Designing a minibinder against a Pseudomonas TetR/AcrR family protein

The target is a TetR/AcrR family transcriptional regulator C-terminal domain-containing protein from Pseudomonas.

Target sequence: AGCQQSFAPQALLEGVEGSVEDQLMAVGTSLLRTLLRPDVSSIEAMVMADKTSHNALSKRHYEAGAAHVIADIDALLRQLHAKALLNVPDPLQAARLFAALFKGSDLLMIARFDQARAEDEIESYCRSAVAMFIAAHGRSDHAG

Starting binder sequence: MSEALREALLEFFDVIPPGTVYDKLGEFFVRRDRRGDDEADEEELAEFLRAAVERQRRRRAAQ

In silico complex, binder last:
Amino acid sequence: AGCQQSFAPQALLEGVEGSVEDQLMAVGTSLLRTLLRPDVSSIEAMVMADKTSHNALSKRHYEAGAAHVIADIDALLRQLHAKALLNVPDPLQAARLFAALFKGSDLLMIARFDQARAEDEIESYCRSAVAMFIAAHGRSDHAG
Amino acid sequence: MSEALREALLEFFDVIPPGTVYDKLGEFFVRRDRRGDDEADEEELAEFLRAAVERQRRRRAAQ
């Protein structure tokens, strides 16, 4: 039932509350669940197969999807940094890396032959990815 | 992929709000699966995409 909820950039940030971990978990699980949808992966495959010399389709696909996701994460990380809840001196780059933890997951490969296994592992994978991200950004080094 | 599908995808990604793009695409693939038909071809997808774009444009014009 909940798997069919849309991944909307504005909805992604609206209503995201709680600890740093809760907020990053909400974003990460939403992103990974979207990426694991067979229909999403089918469209990505079609876009990747387009060999036209200008790659206009790739550009539009990026702008309609990943660019918005990264921008939303960037905005969230800037807020957490301003509140000293994370130390994120380069929020845009950190947003790109955070998104990559899910886009680069081998669960996306596993889903091609065992969708149910990939879906069952989402929560555990995301907790580990978020924990690692927080550990890398978990210190406020303000000496004063 | 056919030129018609490429053009439909370009317009679709440009016009449809980014947060709803994948929900709209999901509607097509659910419909195809319900028919049990593996041969949903590029024409059928292109037509679906153009209809979604036209509906979105009419919605915006009415505001």

All structures and binding effects described here are computed, not measured.

1. The binder sequence containing R6E/L10N is predicted to bind the target more loosely. Both changes lie in helix 1, one reversing a charge and the other making a hydrophobic side chain polar. Neither binder is placed reliably on the target, so contacts cannot explain the loss. The starting sequence remains the parent, the best design so far, on which the next is built.

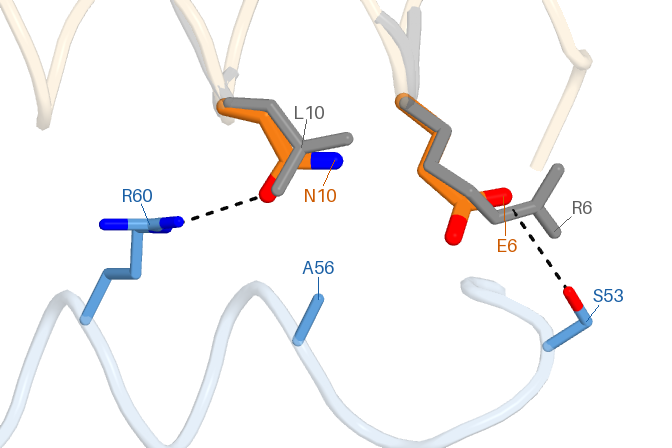
R6E/L10N near target Ser53, Ala56 and Arg60, with the old binder laid onto the new pose, old side chains in gray, new ones in orange and target residues in blue. Dashes in these pictures mark polar contacts in a single prediction; the text goes by what most predictions agree on, which may be fewer bonds.

2. If the binder takes on L10V/D23L, its engagement with the target will likely stay about the same. Valine shortens a hydrophobic side chain in helix 1, and leucine removes a negative charge from helix 2. The binding position is still too uncertain to interpret, and neither change is kept.

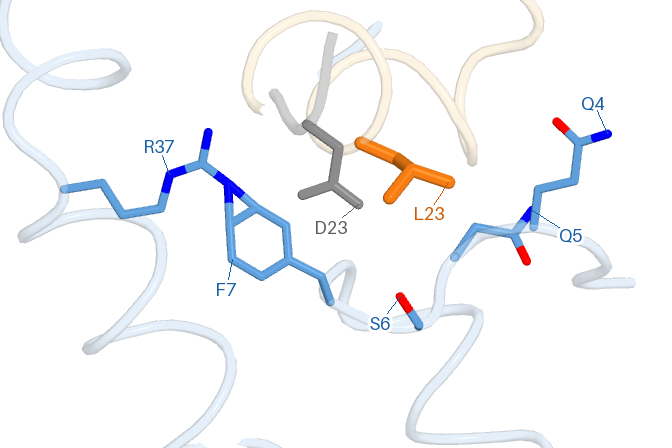
D23L beside target Gln4, Gln5, Ser6, Phe7 and Arg37.

3. The predicted outcome of L10I/A40I is a gain in binding. The binder now settles into a credible position, with Ile10 in helix 1 against target Ala56 and Leu57, and Ile40, in a loop, against target Met46. Burying hydrophobic surface at two sites plausibly anchors it, though the credit cannot be divided. This design becomes the parent.

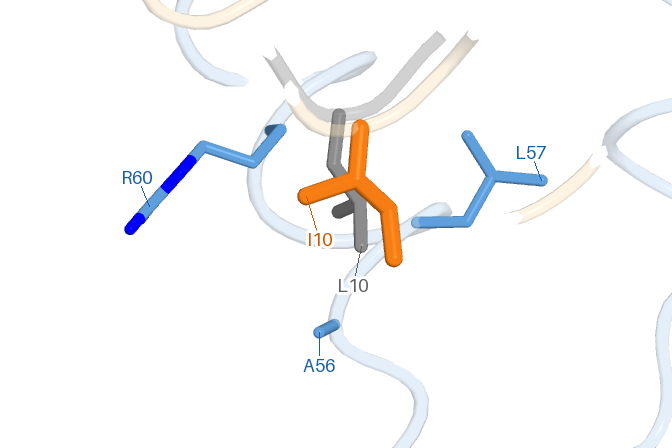
L10I with target Ala56, Leu57 and Arg60.

4. L9P/Y22A makes predicted binding much weaker. In the parent, Leu9 in helix 1 rests on target Leu57. Tyr22 in helix 2 lies against target Val40 and hydrogen bonds to Glu44, His61 and, through backbone, Arg37. The variant has no dependable placement. Alanine removes the ring, but proline is a strong suspect because it interrupts a helix's backbone hydrogen bonding. The parent stays.

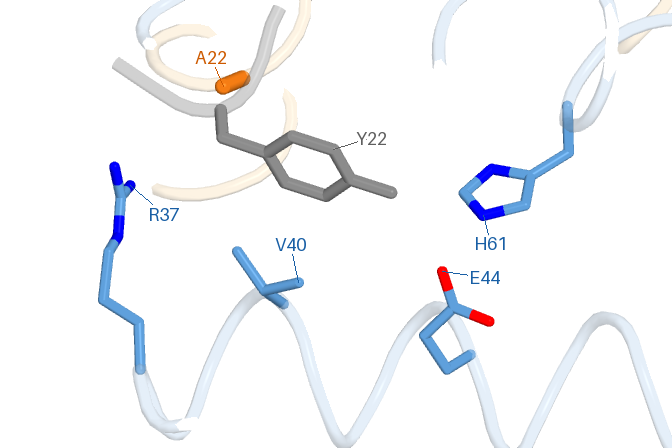
Y22A with target Arg37, Val40, Glu44 and His61.

5. The binder is altered by F13M/F29Y, and its predicted grip on the target loosens. The parent's Phe13, in helix 1, nestles among target Leu57, Arg60, His61 and Ala64, while its Phe29, in helix 2, covers target Asp39, Ser42 and Ile43. Afterward the binder's position is uncertain. Flexible methionine may fill a ring's space poorly, or tyrosine's hydroxyl may be hard to accommodate. Both phenylalanines are retained.

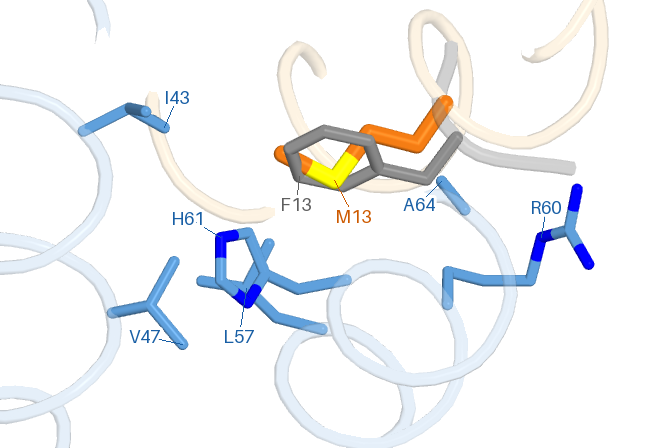
F13M among target Ile43, Val47, Leu57, Arg60, His61 and Ala64.

6. With F13L/I40D, the binder is expected to bind more loosely. Leucine offers less surface than Phe13 to the target patch around Leu57 and His61, and aspartate puts a charge where Ile40 met target Met46. Either could explain why the model no longer finds a reliable arrangement. The pair is discarded.

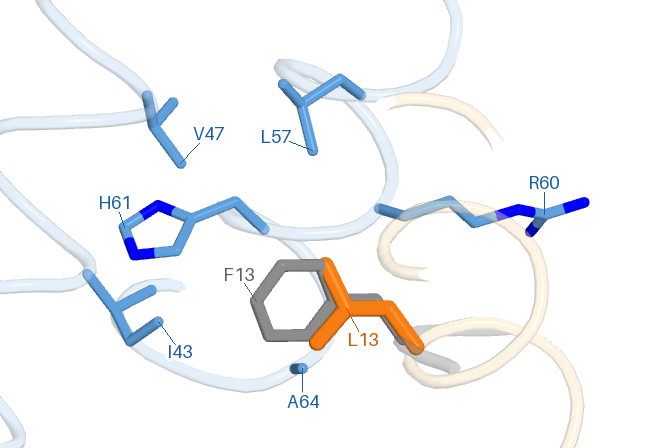
F13L among target Ile43, Val47, Leu57, Arg60, His61 and Ala64.

7. The sequence containing L25I/D37P is predicted to bind more tightly. In helix 2, Ile25 meets target Ile43 just as leucine did. In the following loop, Asp37 had no lasting contact, whereas Pro37 sits against target Ser42, which binder Phe29 gives up. Binder Arg6 also reaches target Asp50. Proline may steady the loop and isoleucine may refine the fit. Both enter the new parent.

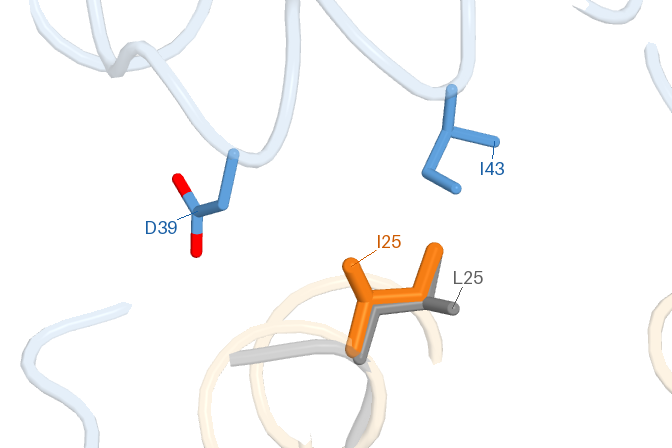
L25I with target Asp39 and Ile43.

8. If the binder takes on I10F/D23N/I25Y, its engagement will likely be impaired. Phe10 keeps target Ala56 and Leu57 and adds Arg60, while Asn23 only grazes target Ser6. Tyr25 spreads from target Ile43 to Val40 and His61, hydrogen bonding to the latter. Yet binder Asp14 loses its packing on target Arg60, and binder Leu45 shifts from target Met46 to Ile43. The larger rings may displace their neighbors, so extra contacts need not mean a better fit. The parent stands.

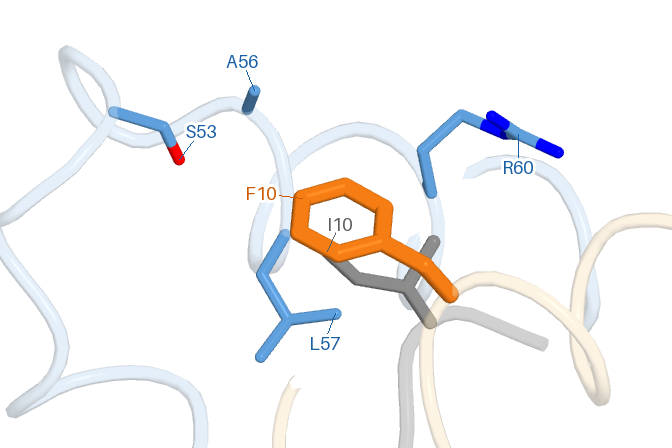
I10F with target Ser53, Ala56, Leu57 and Arg60.

9. The predicted outcome of G19Y/E42R is no real change in binding. Gly19, in the loop after helix 1, only skimmed the target, whereas Tyr19 lies against target Phe7 and His68 and hydrogen bonds to Asp72. Arg42 in helix 3 makes fuller contact with target Met46 than glutamate did. These gains may be offset as binder Leu5 leaves target Met46 and binder Tyr22 loses its bond to target Glu44. Neither change is carried forward.

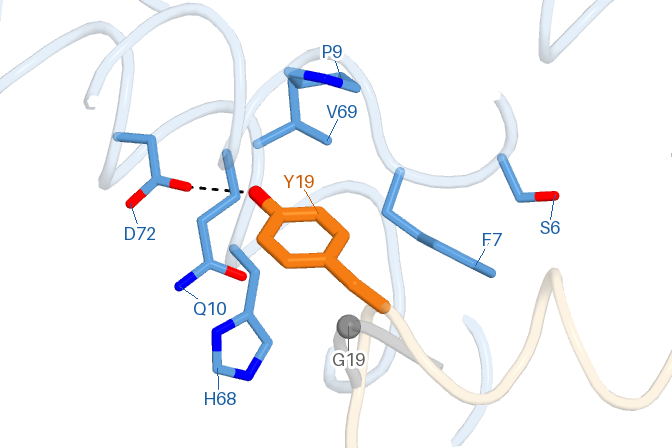
G19Y with target Ser6, Phe7, His68 and Asp72.

10. Y22A/D23E leaves predicted binding about the same. Ala22 gives up tyrosine's contacts with target Gln4, Val40, Glu44 and His61, but touches Gln5 and keeps the backbone hydrogen bond to Arg37. Glu23 just brushes target Cys3. The ring appears dispensable in this setting, which points toward L9P as the main problem in design 4. The parent is unchanged.

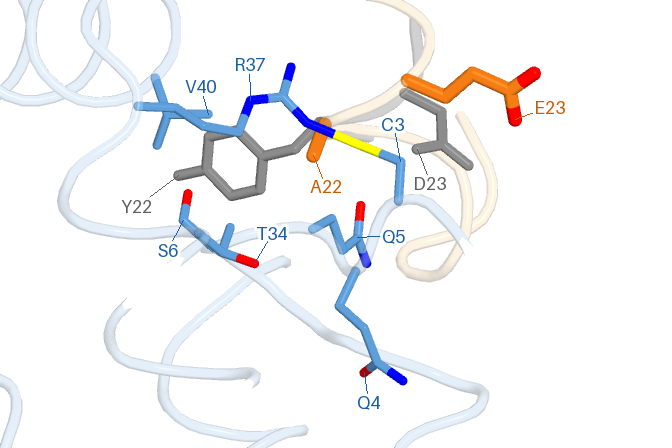
Y22A/D23E with target Cys3, Gln4, Gln5, Arg37 and Val40.

11. The binder is altered by F13L/Y22M, and its modelled grip loosens. Leu13 retains target Arg60 and His61 but loses Val47, Leu57 and Ala64. Met22 touches target Phe7 and Val40 and keeps the backbone bond to Arg37, without tyrosine's other hydrogen bonds. Since alanine was tolerated at binder position 22, the underfilled site at 13 is the likelier cause, in keeping with designs 5 and 6. Both changes are dropped.

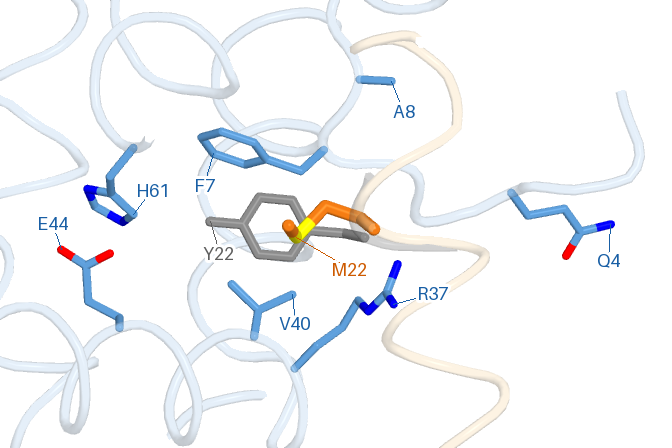
Y22M with target Phe7, Arg37, Val40, Glu44 and His61.

12. With L5Y/F29L/L45A, the binder is expected to bind far more loosely. In the parent, Leu5 in helix 1 and Leu45 in helix 3 both lean on target Met46, and Phe29 lies over target Asp39. Enlarging one side chain while shrinking two leaves no trustworthy binding position. Disturbed packing, at the interface or within the binder, is a plausible reason. None of the three is kept.

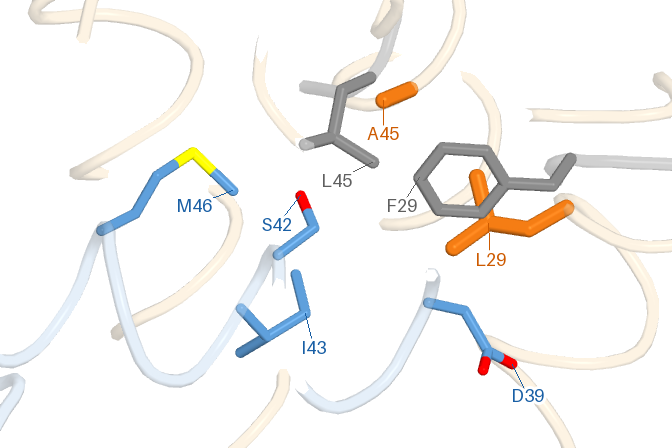
F29L/L45A with target Asp39, Ser42, Ile43 and Met46.

13. The sequence containing V15I/R34I is predicted to bind much more tightly. Position 15 in helix 1 has no persistent target contact before or after, and Ile34, in a loop, only grazes target Pro38. Elsewhere, binder Phe13 and Tyr22 gain target Ile43, and Tyr22 adds Asp39 while losing its bond to Glu44. Binder Ile40 and Leu45 leave target Met46. Direct contacts hardly explain so large a gain, which may reflect how the binder folds or seats itself. This becomes the parent.

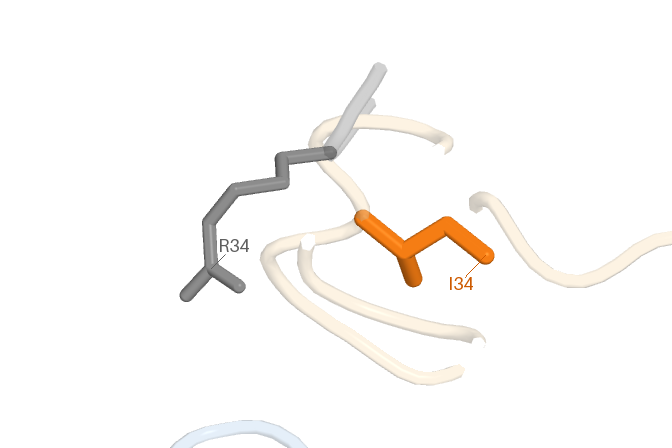
R34I, with no target residue near enough to be drawn.

14. If the binder takes on E3D/E39D, its engagement will likely be impaired. Both changes keep the negative charge, and neither position holds a target contact before or after, so the interface offers no explanation. Aspartate is less suited to helices than glutamate, which might matter at position 3 in helix 1, though less in the loop at 39. The glutamates stay.

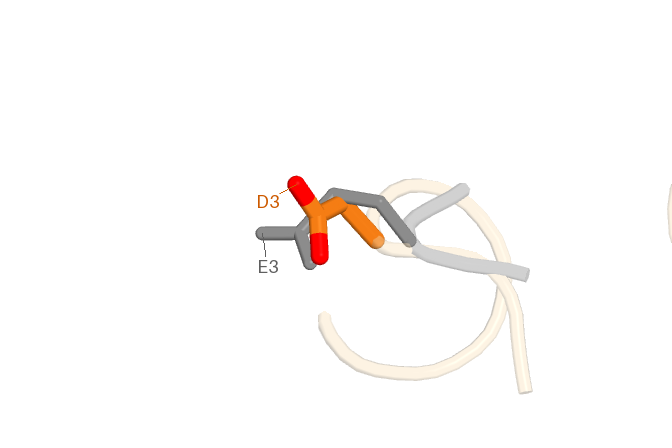
E3D, with no target residue within drawing range.

15. The predicted outcome of D14E/Y22L is a loss of binding. Glu14 in helix 1 preserves aspartate's packing and salt bridge with target Arg60. Leu22 keeps the backbone bond to target Arg37 but loses Asp39, Val40 and Ile43, and binder Pro18 leaves target Ala64. Tyrosine may matter more in this parent than in design 10, although D14E could contribute. The parent is retained.

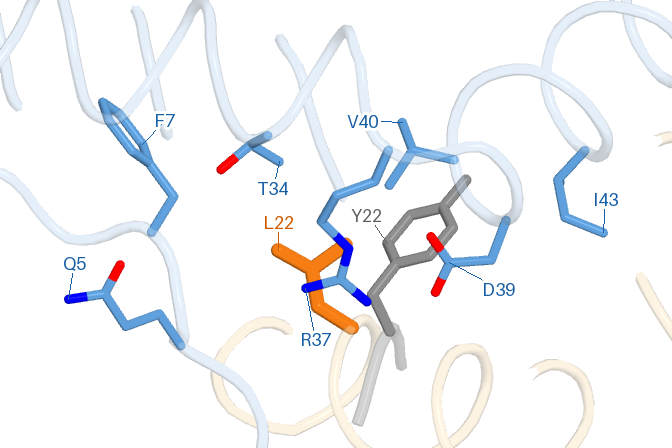
Y22L with target Arg37, Asp39, Val40 and Ile43.

16. G19P/Y22F makes predicted binding weaker. Pro19 touches target Ala8, where glycine had no regular contact. Phe22 holds the backbone bond to target Arg37, but its ring trades Asp39, Val40 and Ile43 for Phe7, Ala64 and Gly65. Either the missing hydroxyl or a stiffer loop could redirect the ring. Neither change is adopted.

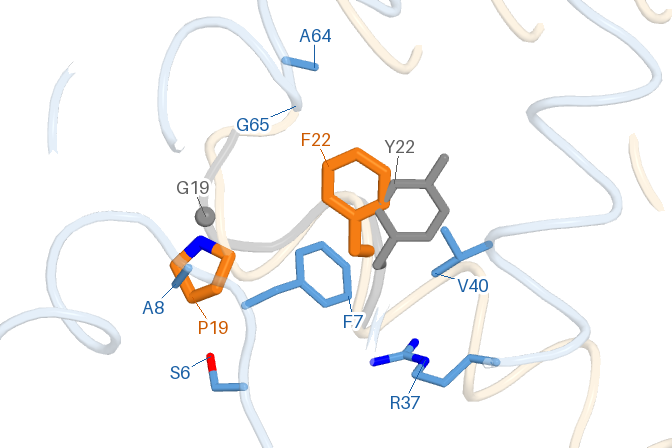
G19P/Y22F with target Phe7, Ala8, Arg37, Val40, Ala64 and Gly65.

17. The binder is altered by I25L/P37D, and its predicted grip loosens greatly. This reverses design 7. Leu25 still meets target Ile43, but Asp37 loses proline's contact with target Ser42. Binder Phe13 and Tyr22 both lose target Ile43, and Tyr22 also loses Asp39. The Ile25 and Pro37 pair thus seems to help seat other residues, and it stays.

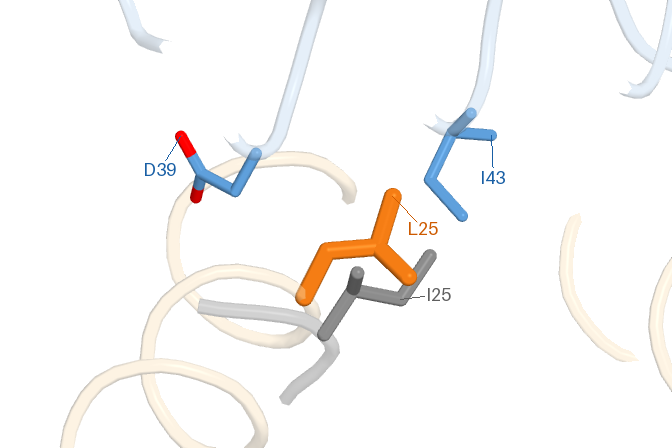
I25L with target Asp39 and Ile43.

18. With D14K/V30K/L45F, the binder is expected to bind more tightly. Phe45 packs against target Ile43, which leucine scarcely reached, and binder Pro37 gains target Met46. Position 30 in helix 2 remains without a stable contact. Lys14 still lies against target Arg60, but replaces a salt bridge with neighboring positive charges. Better hydrophobic packing may outweigh that repulsion, though no change is tested alone. All three pass into the new parent.

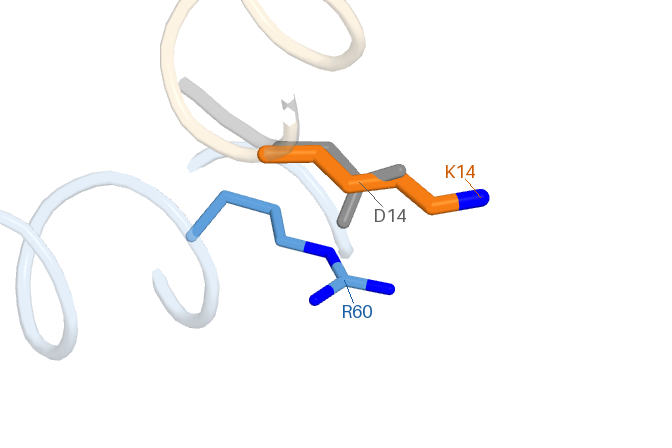
D14K beside target Arg60.

19. The sequence containing L9M/G36F is predicted to bind more loosely. Met9 presses on target Ile43 and Leu57, where leucine lightly touched Met46 and Leu57, but binder Leu5 loses target Met46. Phe36 only skims target Ser42 and Arg112, adding little to glycine's slight contact with Ser42, and the loop may need glycine's flexibility. The parent stays.

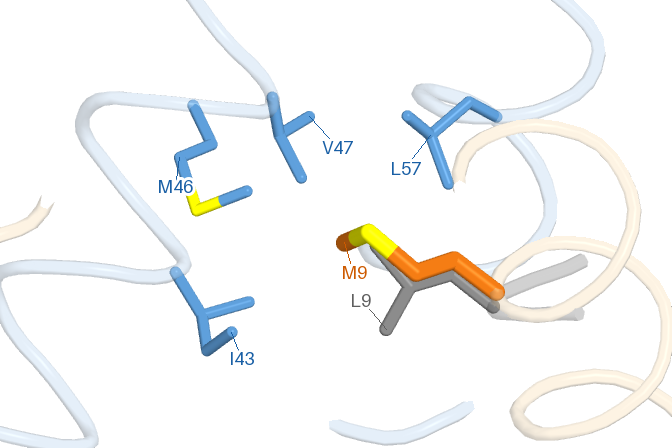
L9M with target Ile43, Met46, Val47 and Leu57.

The best design overall is design 18, which carries L10I/D14K/V15I/L25I/V30K/R34I/D37P/A40I/L45F. It has a confidently modelled interface and is predicted to bind far better than the start.

Final binder sequence: MSEALREALIEFFKIIPPGTVYDKIGEFFKRRDIRGPDEIDEEEFAEFLRAAVERQRRRRAAQ

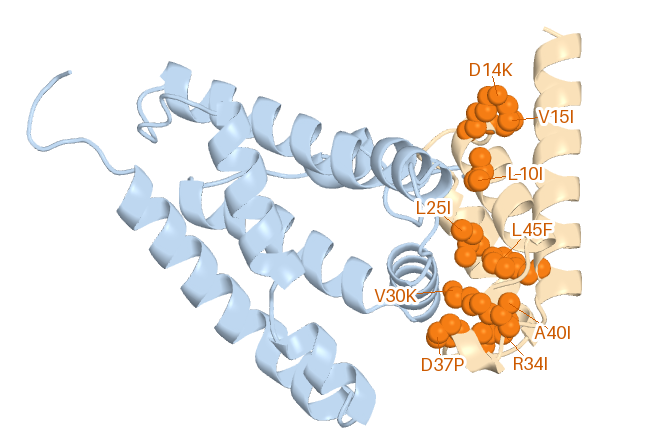
The whole final complex, with the target in pale blue, the binder in pale orange and side chains that differ from the start as orange spheres.

The predictions favor a binder that covers the target's hydrophobic Ile43, Met46 and Leu57 with well-fitted nonpolar side chains. On the binder, that means an aromatic Phe13 reaching from target Ile43 to Ala64, and Ile10 against target Ala56 and Leu57. Binder Ile25 and Phe45 meet target Ile43, while Met1, Leu5, Pro37 and Ile40 surround target Met46. Binder Phe29 covers target Pro38, Asp39 and Ser42. Ile25 with Pro37 is the best-supported pair, and Ile15 with Ile34 is strongly favored despite little direct contact.

Polar contacts complete the modelled interface: a salt bridge from binder Arg6 to target Asp50, and hydrogen bonds involving backbone from binder Tyr22, Asp23 and Gly26 to target Arg37, Gln5 and Asp39, respectively. Tyrosine is the safest choice at 22, although alanine was tolerated in an earlier parent. A salt bridge to target Arg60 appears optional.

The predictions argue against proline within helix 1, replacing Phe13 with a nonaromatic side chain, and aspartate at binder positions 37 or 40. They also discourage bulky rings at 10 and 25 added for the sake of more contacts. Because every change is tested alongside others, these preferences for single positions remain inferences.